User: The target is ubiquitin from Bacillaceae: MYIEVTVDLHHYKKGRFLDLRLSNYHSVKKLIEIVCQTEQIPIPPDQTQWVRLANKHKVVAANERLIDAGIMTGDRIEIL

The starting binder is a nanobody: EVQLVESGGGVVQPGRSLRLSCAASGFTFSSFSMHWVRQAPGKGLEWIGYISSGGSTEYNPSLKSLVTISRDDSTNTLYLQMNSLRAEDTAIYYCAKQAGYNEDLSEEENRSYWGKGTLVTVSS

Predicted complex (target, then binder):
């Protein structure tokens, strides 16, 4: 199932947000990889990286699938 | 090699305070934001807060009145002070190093990293 999320990239590019549409069967790691490729961010994804769901104050590890973490359309994601 | 080692966990009575430490090594500690995250039995990961390289803090609104994060860059140590502990604060507490984006640092230093956690049990 495809979902639409907003990725807050302020740690990389001030004021930058990226709207992303992807399958929720992908992992958080895959989301990080897509973002880095799309925004041409040179640091490769770290296997131990995690995201914060800013609107939910929840942390999700890179190896979890988006569907299993309950990540839904409209969520704001911060890569940490 | 980056290492994060939490300590200070244990069994503590409700209503008491506890300070956790996280000893950091293998990277330039003063240059990175650091986080505390916890996981109660059978629950997901809950973000507690962070402290920036400049010492600015941000907390989970539900925990803000109960916790204080500090850092000592001279000893490469991150701290979590918890007050008025309750049974629901029983959890494994992790420190985590935020990923960096500094081109002058190695890829290893720019990676995010988690400690193994320290268990806090709040019980009579």
């Amino acid at each position: 199932m495809y979902i639409e999320v907003t990725v807050d990239l302020h740690h990389y590019k001030k004021g930058r947000f990226l709207d992303l549409r992807l399958s929720n069967y992908h992992s958080v790691k895959k989301l990080i990889e897509i973002v880095c490729q799309t925004e041409q961010i040179p640091i490769p994804p770290d296997q131990t990286q995690w995201v914060r769901l800013a609107n939910k104050h929840k942390v999700v590890a890179a190896n979890e699938r988006l569907i299993d973490a309950g990540i839904m359309t409209g969520d704001r994601i911060e890569i940490l | 090699e980056v290492q994060l080692v939490e300590s200070g966990g244990g069994v503590v009575q409700p209503g008491r305070s506890l300070r956790l430490s996280c000893a950091a090594s293998g990277f330039t500690f003063s240059s990175f934001s650091m986080h505390w995250v916890r996981q109660a039995p059978g629950k997901g990961l809950e973000w507690i807060g962070y402290i920036s390289s400049g010492g600015s803090t941000e907390y989970n609104p539900s925990l803000k009145s109960l916790v204080t994060i500090s850092r000592d860059d001279s000893t490469n140590t991150l701290y979590l002070q918890m007050n008025s502990l309750r049974a629901e604060d029983t959890a494994i507490y992790y420190c985590a190093k935020q990923a960096g984006y500094n081109e002058d640092l190695s890829e290893e230093e720019n990676r995010s990293y988690w400690g193994k956690g320290t268990l806090v049990t709040v019980s009579s």

Where do they meet?

Reply: The nanobody's framework covers target strand residues Trp50, Arg52, His57 and Val59, while its CDR3 loop reaches target loops around His11, Pro44 and Leu80. Numbering is sequential along each chain, without an antibody scheme. All structures and binding effects here are computed predictions, not measurements.

User: What about replacing the binder's alanine 96 to valine, tyrosine 101 to methionine and asparagine 110 to leucine? On the target, the first touches Trp50, the second His11 and Tyr12, and the third Ile43.

Reply: Predicted binding is stronger, making this design the reference, the basis for further replacements and comparisons. The pose shifts: Met101 meets target Tyr12, Ile41 and Ile79, Leu110 meets target Pro42, and Val96 has no lasting contact. Binder Gln98 gains a hydrogen bond to the target's Ile79 backbone. Better hydrophobic packing may contribute, but the three effects are not separated.

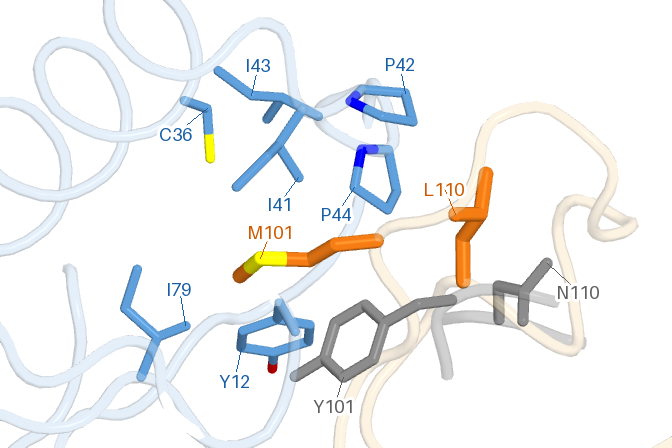
Tyrosine 101 to methionine and asparagine 110 to leucine, old side chains gray and new orange, near target Tyr12, Ile41, Pro42 and Ile79 in blue. In every panel, a dashed line is a polar contact in that particular model; the text goes by what most predictions agree on, which may be fewer bonds.

User: Glutamine 98 to serine? Besides that backbone bond, the glutamine hydrogen-bonds to target Tyr12 and touches Leu80.

Reply: The modelled interaction gets weaker, with no reliable pose. Serine is probably too short to reach those partners.

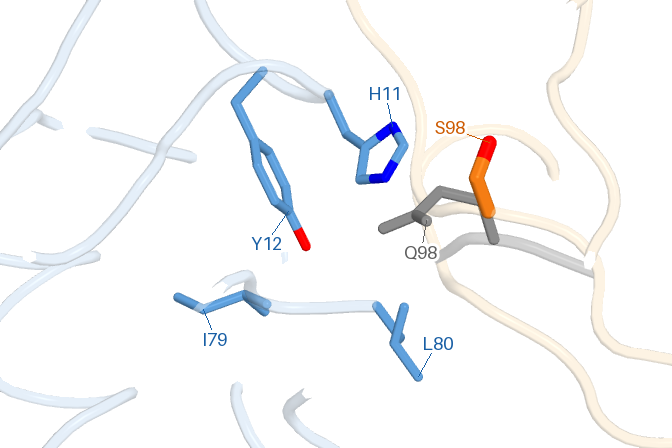
Glutamine 98 to serine, near target Tyr12, Ile79 and Leu80.

User: How about histidine 35 to arginine, glutamine 98 to phenylalanine and alanine 99 to tryptophan? His35, like Gln98, touches target Leu80, and Ala99's backbone hydrogen-bonds to target Tyr12.

Reply: Predicted binding is much weaker, and the binder's placement is uncertain. Three larger side chains may crowd the interface.

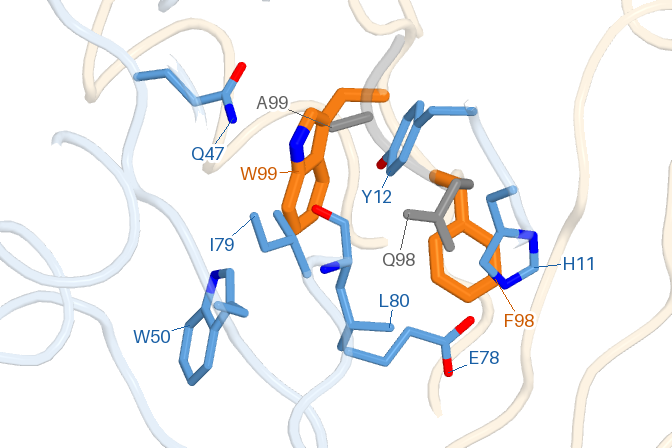
Glutamine 98 to phenylalanine and alanine 99 to tryptophan, overlaid on the reference pose near target Tyr12 and Leu80.

User: And just alanine 99 to valine, beside target Tyr12?

Reply: The modelled interaction gets much weaker. No dependable pose emerges, but there may be little room here beyond a methyl group.

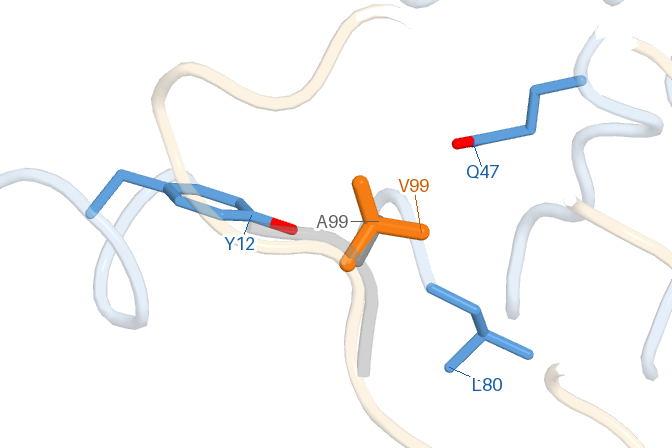
Alanine 99 to valine, overlaid on the reference pose near target Tyr12 and Leu80.

User: Consider histidine 35 to tyrosine, methionine 101 to isoleucine and serine 112 to leucine. His35 touches target Leu80, Ser112 grazes it, and Met101 contacts target Tyr12, Ile41 and Ile79.

Reply: This design has far weaker predicted binding and no settled pose. Added bulk or branching could be responsible.

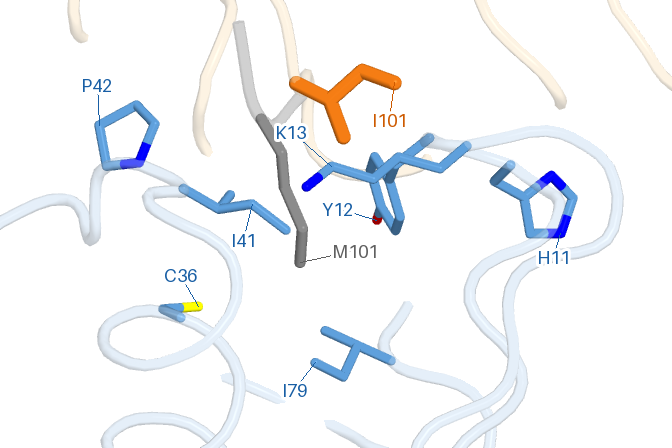
Methionine 101 to isoleucine, overlaid on the reference pose near target Tyr12, Ile41 and Ile79.

User: Glycine 100 to valine? The glycine just brushes target Tyr12.

Reply: Predicted binding is weaker. Valine only skims target His11 and Tyr12, so contacts do not explain the loss.

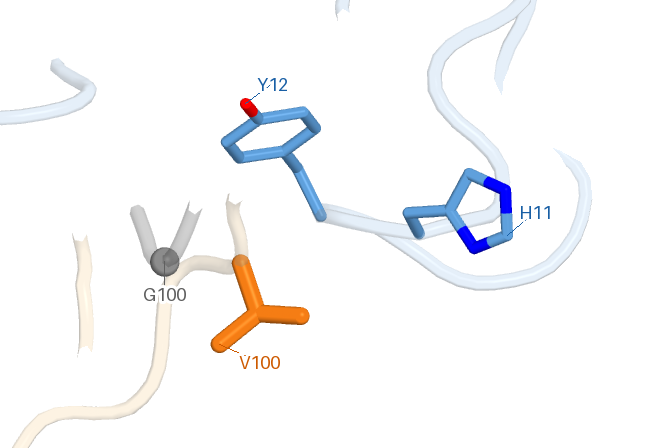
Glycine 100 to valine, near target His11 and Tyr12.

User: What of serine 33 to aspartate, leucine 110 to aspartate and arginine 111 to proline? Respectively, the originals hydrogen-bond to target His11, rest against Pro42 and form a salt bridge with Asp46.

Reply: The modelled interaction gets much weaker, leaving no trustworthy pose. Proline cannot keep the salt bridge and aspartate poorly suits a nonpolar contact; either might matter.

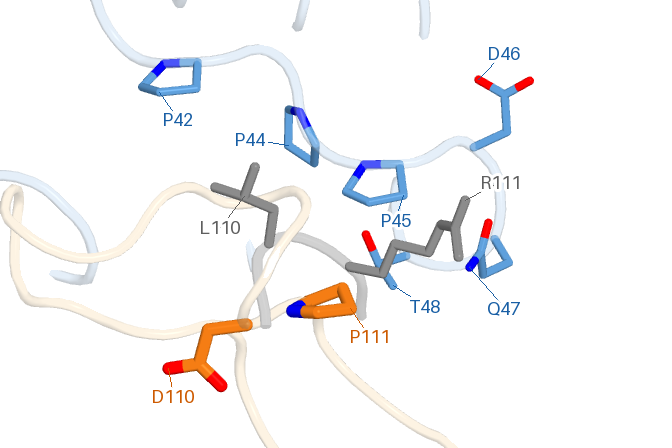
Arginine 111 to proline and leucine 110 to aspartate, near target Pro42 and Asp46.

User: Asparagine 102 to tryptophan? The asparagine hardly reaches target Pro42.

Reply: The modelled interaction gets stronger, and this design becomes the reference. Tryptophan lies against target Tyr12, plausibly adding aromatic packing.

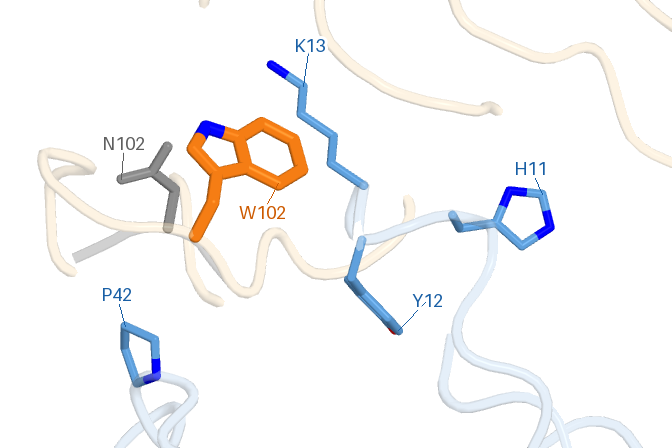
Asparagine 102 to tryptophan, near target Tyr12 and Pro42.

User: What about leucine 110 to asparagine, restoring the original? The leucine sits against target Pro42.

Reply: Predicted binding is much weaker. Asparagine finds no stable partner and binder Met101 loses target Ile79, although binder Glu107 and Arg111 gain contact with target Pro44. This suggests leucine's nonpolar contact helps seat the loop.

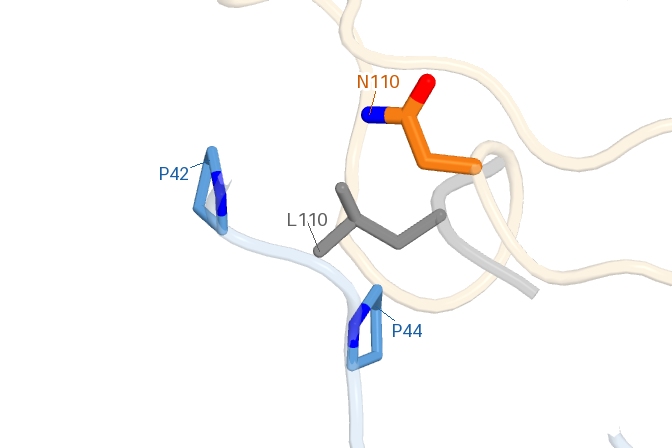
Leucine 110 to asparagine, near target Pro42 and Pro44.

User: Serine 33 to glycine? The serine hydrogen-bonds to target His11.

Reply: Predicted binding is much stronger, so this is the new reference. Glycine makes no persistent contact, and binder Met101 loses target Ile79, leaving the gain unexplained by contacts. Perhaps glycine lets CDR1 settle more comfortably.

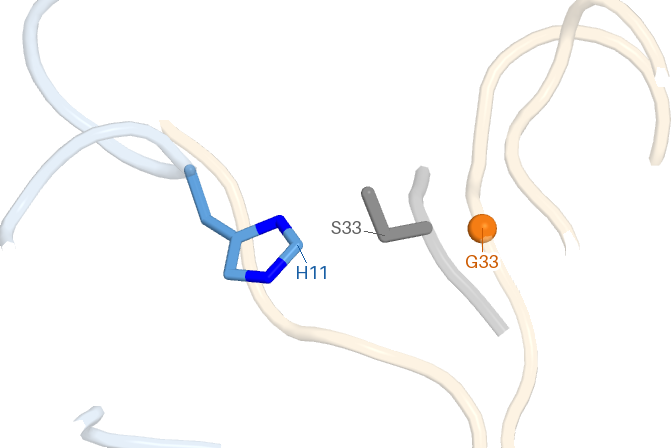
Serine 33 to glycine, near target His11.

User: Take histidine 35 to valine, tyrosine 50 to lysine and glutamate 107 to tyrosine. They touch target Leu80, His11 and Pro44, respectively.

Reply: Together they make the modelled interaction much weaker. Tyr107 keeps its contact, Val35 does not, and binder Gln98 loses target Ile79 and Leu80. Lys50 forms a salt bridge with target Glu78 but approaches positively charged Arg52. Repulsion and lost packing may both contribute.

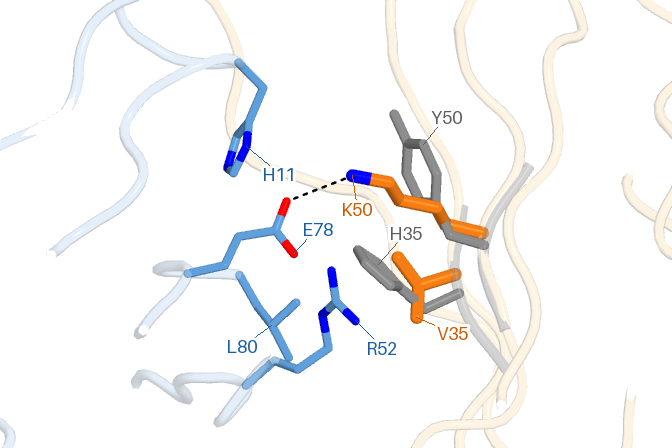
Tyrosine 50 to lysine and histidine 35 to valine, near target His11, Arg52, Glu78 and Leu80.

User: Serine 112 to methionine? The serine only grazes target Leu80.

Reply: Predicted binding is far weaker. Methionine reaches target Trp50 and Leu80, but two hydrogen bonds to the target backbone disappear: binder Leu45's with Val59 and binder Gln98's with Ile79. The extra bulk may wedge the surfaces apart.

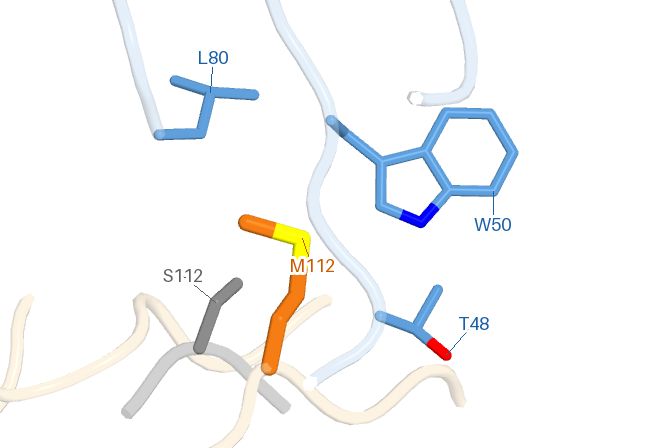
Serine 112 to methionine, near target Trp50 and Leu80.

User: Tyrosine 50 to serine? The ring rests on target His11.

Reply: The modelled interaction gets much weaker. Serine loses that contact, and binder Gln98 loses its bond to target Ile79, suggesting the ring supports the surrounding interface.

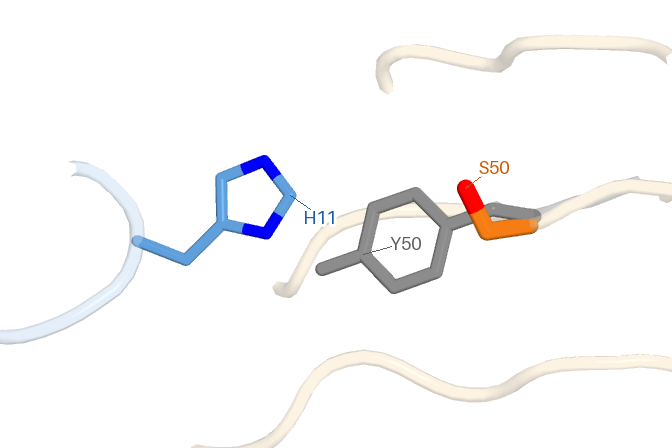
Tyrosine 50 to serine, near target His11.

User: And tyrosine 50 to leucine, at that same contact?

Reply: Again, predicted binding is much weaker. Leucine still touches target His11, and binder Ala99 trades packing for backbone hydrogen bonds, but Gln98's bond to target Ile79 goes. Hydrophobicity alone seems insufficient.

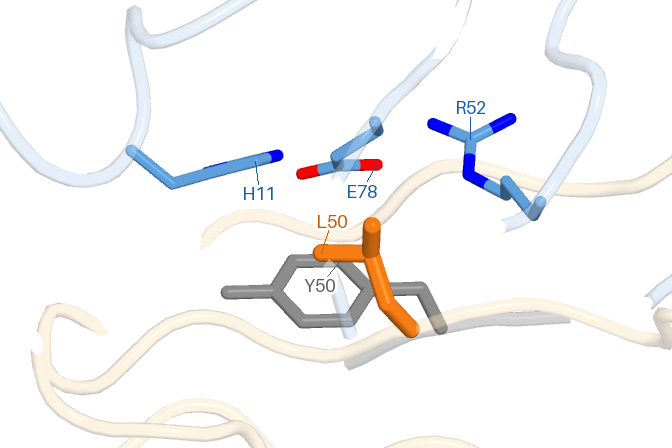
Tyrosine 50 to leucine, near target His11, Arg52 and Glu78.

User: Glutamine 98 to valine? The glutamine now touches target His11 and Leu80 and bonds to Ile79's backbone.

Reply: The result is a far weaker modelled interaction. Only the His11 contact survives, probably because valine is shorter and lacks the hydrogen-bonding amide.

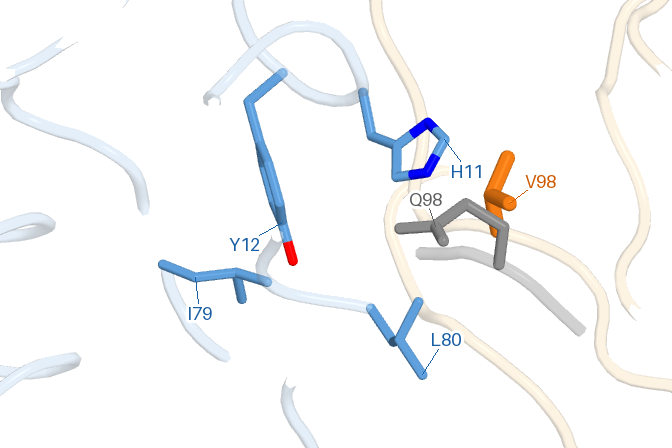
Glutamine 98 to valine, near target His11, Ile79 and Leu80.

User: Glycine 100 to alanine? The glycine lightly brushes target His11 and Tyr12.

Reply: Predicted binding is much weaker, though alanine still grazes Tyr12. Since valine also hurts, the loop may need a backbone shape that favors glycine.

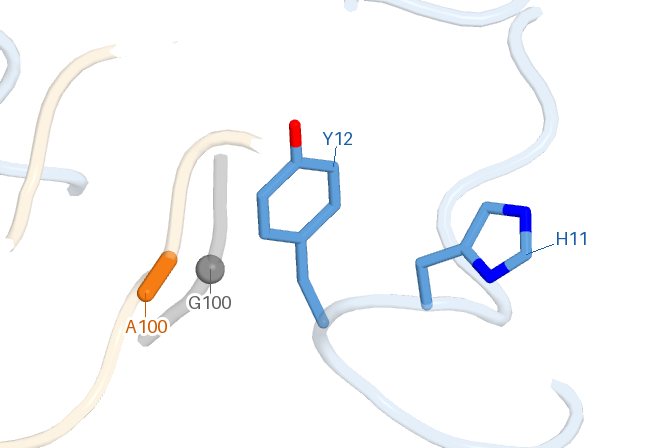
Glycine 100 to alanine, near target His11 and Tyr12.

User: What does tyrosine 50 to glutamate do, where the ring meets target His11?

Reply: It makes the modelled interaction much weaker, despite hydrogen bonds to target His10 and His11 and a salt bridge with Arg52. Repulsion from nearby target Glu78 may offset these, but every replacement here also removes the aromatic ring, the likelier common cause.

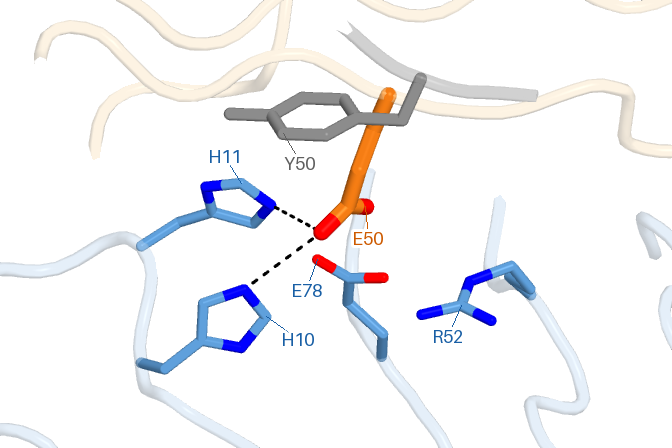
Tyrosine 50 to glutamate, near target His10, His11, Arg52 and Glu78.

User: How about glutamate 58 to isoleucine, methionine 101 to threonine and glutamate 107 to proline? On the target, the first forms a salt bridge with Arg52, the second touches Tyr12, Ile41 and Pro42, and the third Pro44.

Reply: Predicted binding is far weaker, with no clear pose. Lost charge pairing, reduced packing or a distorted loop could each contribute.

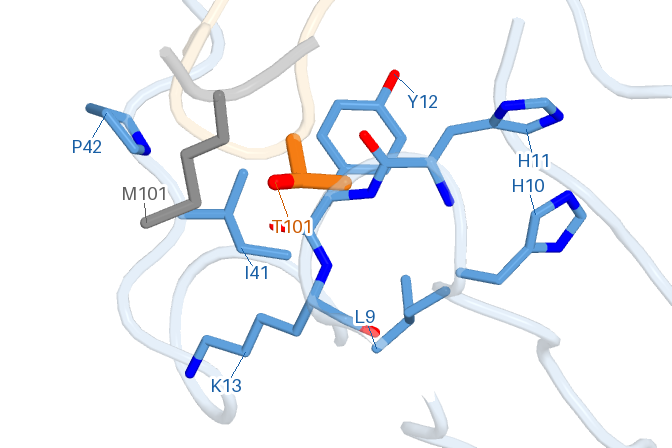
Methionine 101 to threonine, overlaid on the reference pose near target Tyr12, Ile41 and Pro42.

User: And glutamine 98 to isoleucine, where glutamine meets target His11, Ile79 and Leu80?

Reply: The modelled interaction gets much weaker. Isoleucine keeps only His11, and binder Glu58 loses its salt bridge with target Arg52. This position appears to need both reach and polarity.

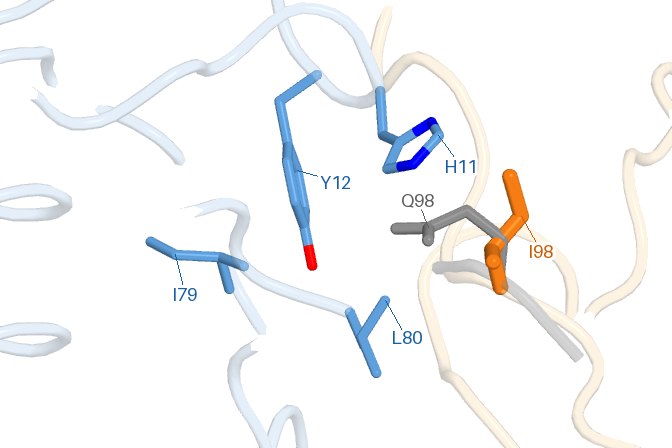
Glutamine 98 to isoleucine, near target His11, Ile79 and Leu80.

User: Which design is best overall?

Reply: The reference carrying Gly33, Val96, Met101, Trp102 and Leu110 has much stronger predicted binding than the start, and a confidently modelled interface. Its sequence is: EVQLVESGGGVVQPGRSLRLSCAASGFTFSSFGMHWVRQAPGKGLEWIGYISSGGSTEYNPSLKSLVTISRDDSTNTLYLQMNSLRAEDTAIYYCVKQAGMWEDLSEEELRSYWGKGTLVTVSS

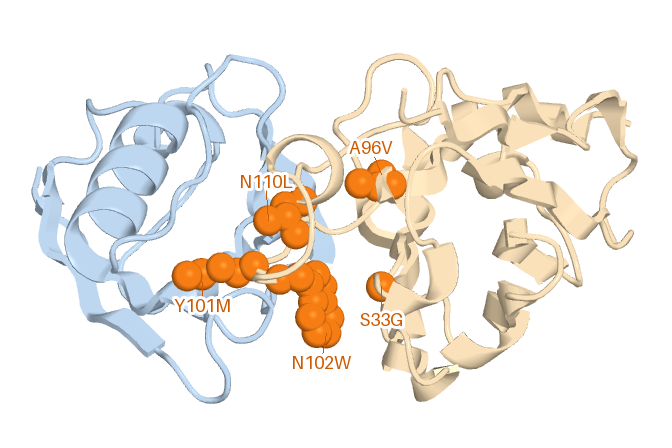
The final complex, target pale blue and binder pale orange, with side chains that differ from the start as orange spheres.

User: What does this target want from a binder?

Reply: The predictions favor an aromatic Tyr50 against target His11, Gln98's amide reaching the target's Ile79 backbone, and nonpolar CDR3 side chains near target Tyr12, Ile41 and Pro42. Met101 occupies that patch; Trp102 and Leu110 are favored too, though neither is a main contact in the final model.

Binder Val37, Leu45, Trp47 and Trp114 supply hydrophobic cover around target Trp50 and Val59, while binder Glu58 and Arg111 pair with target Arg52 and Asp46. None of these is tested alone.

The predictions also favor staying small in places: glycine at binder positions 33 and 100, alanine at 99 and serine at 112. They argue against bulk there, against either charge at binder position 50, and against gaining contacts at the cost of existing hydrogen bonds to the target backbone.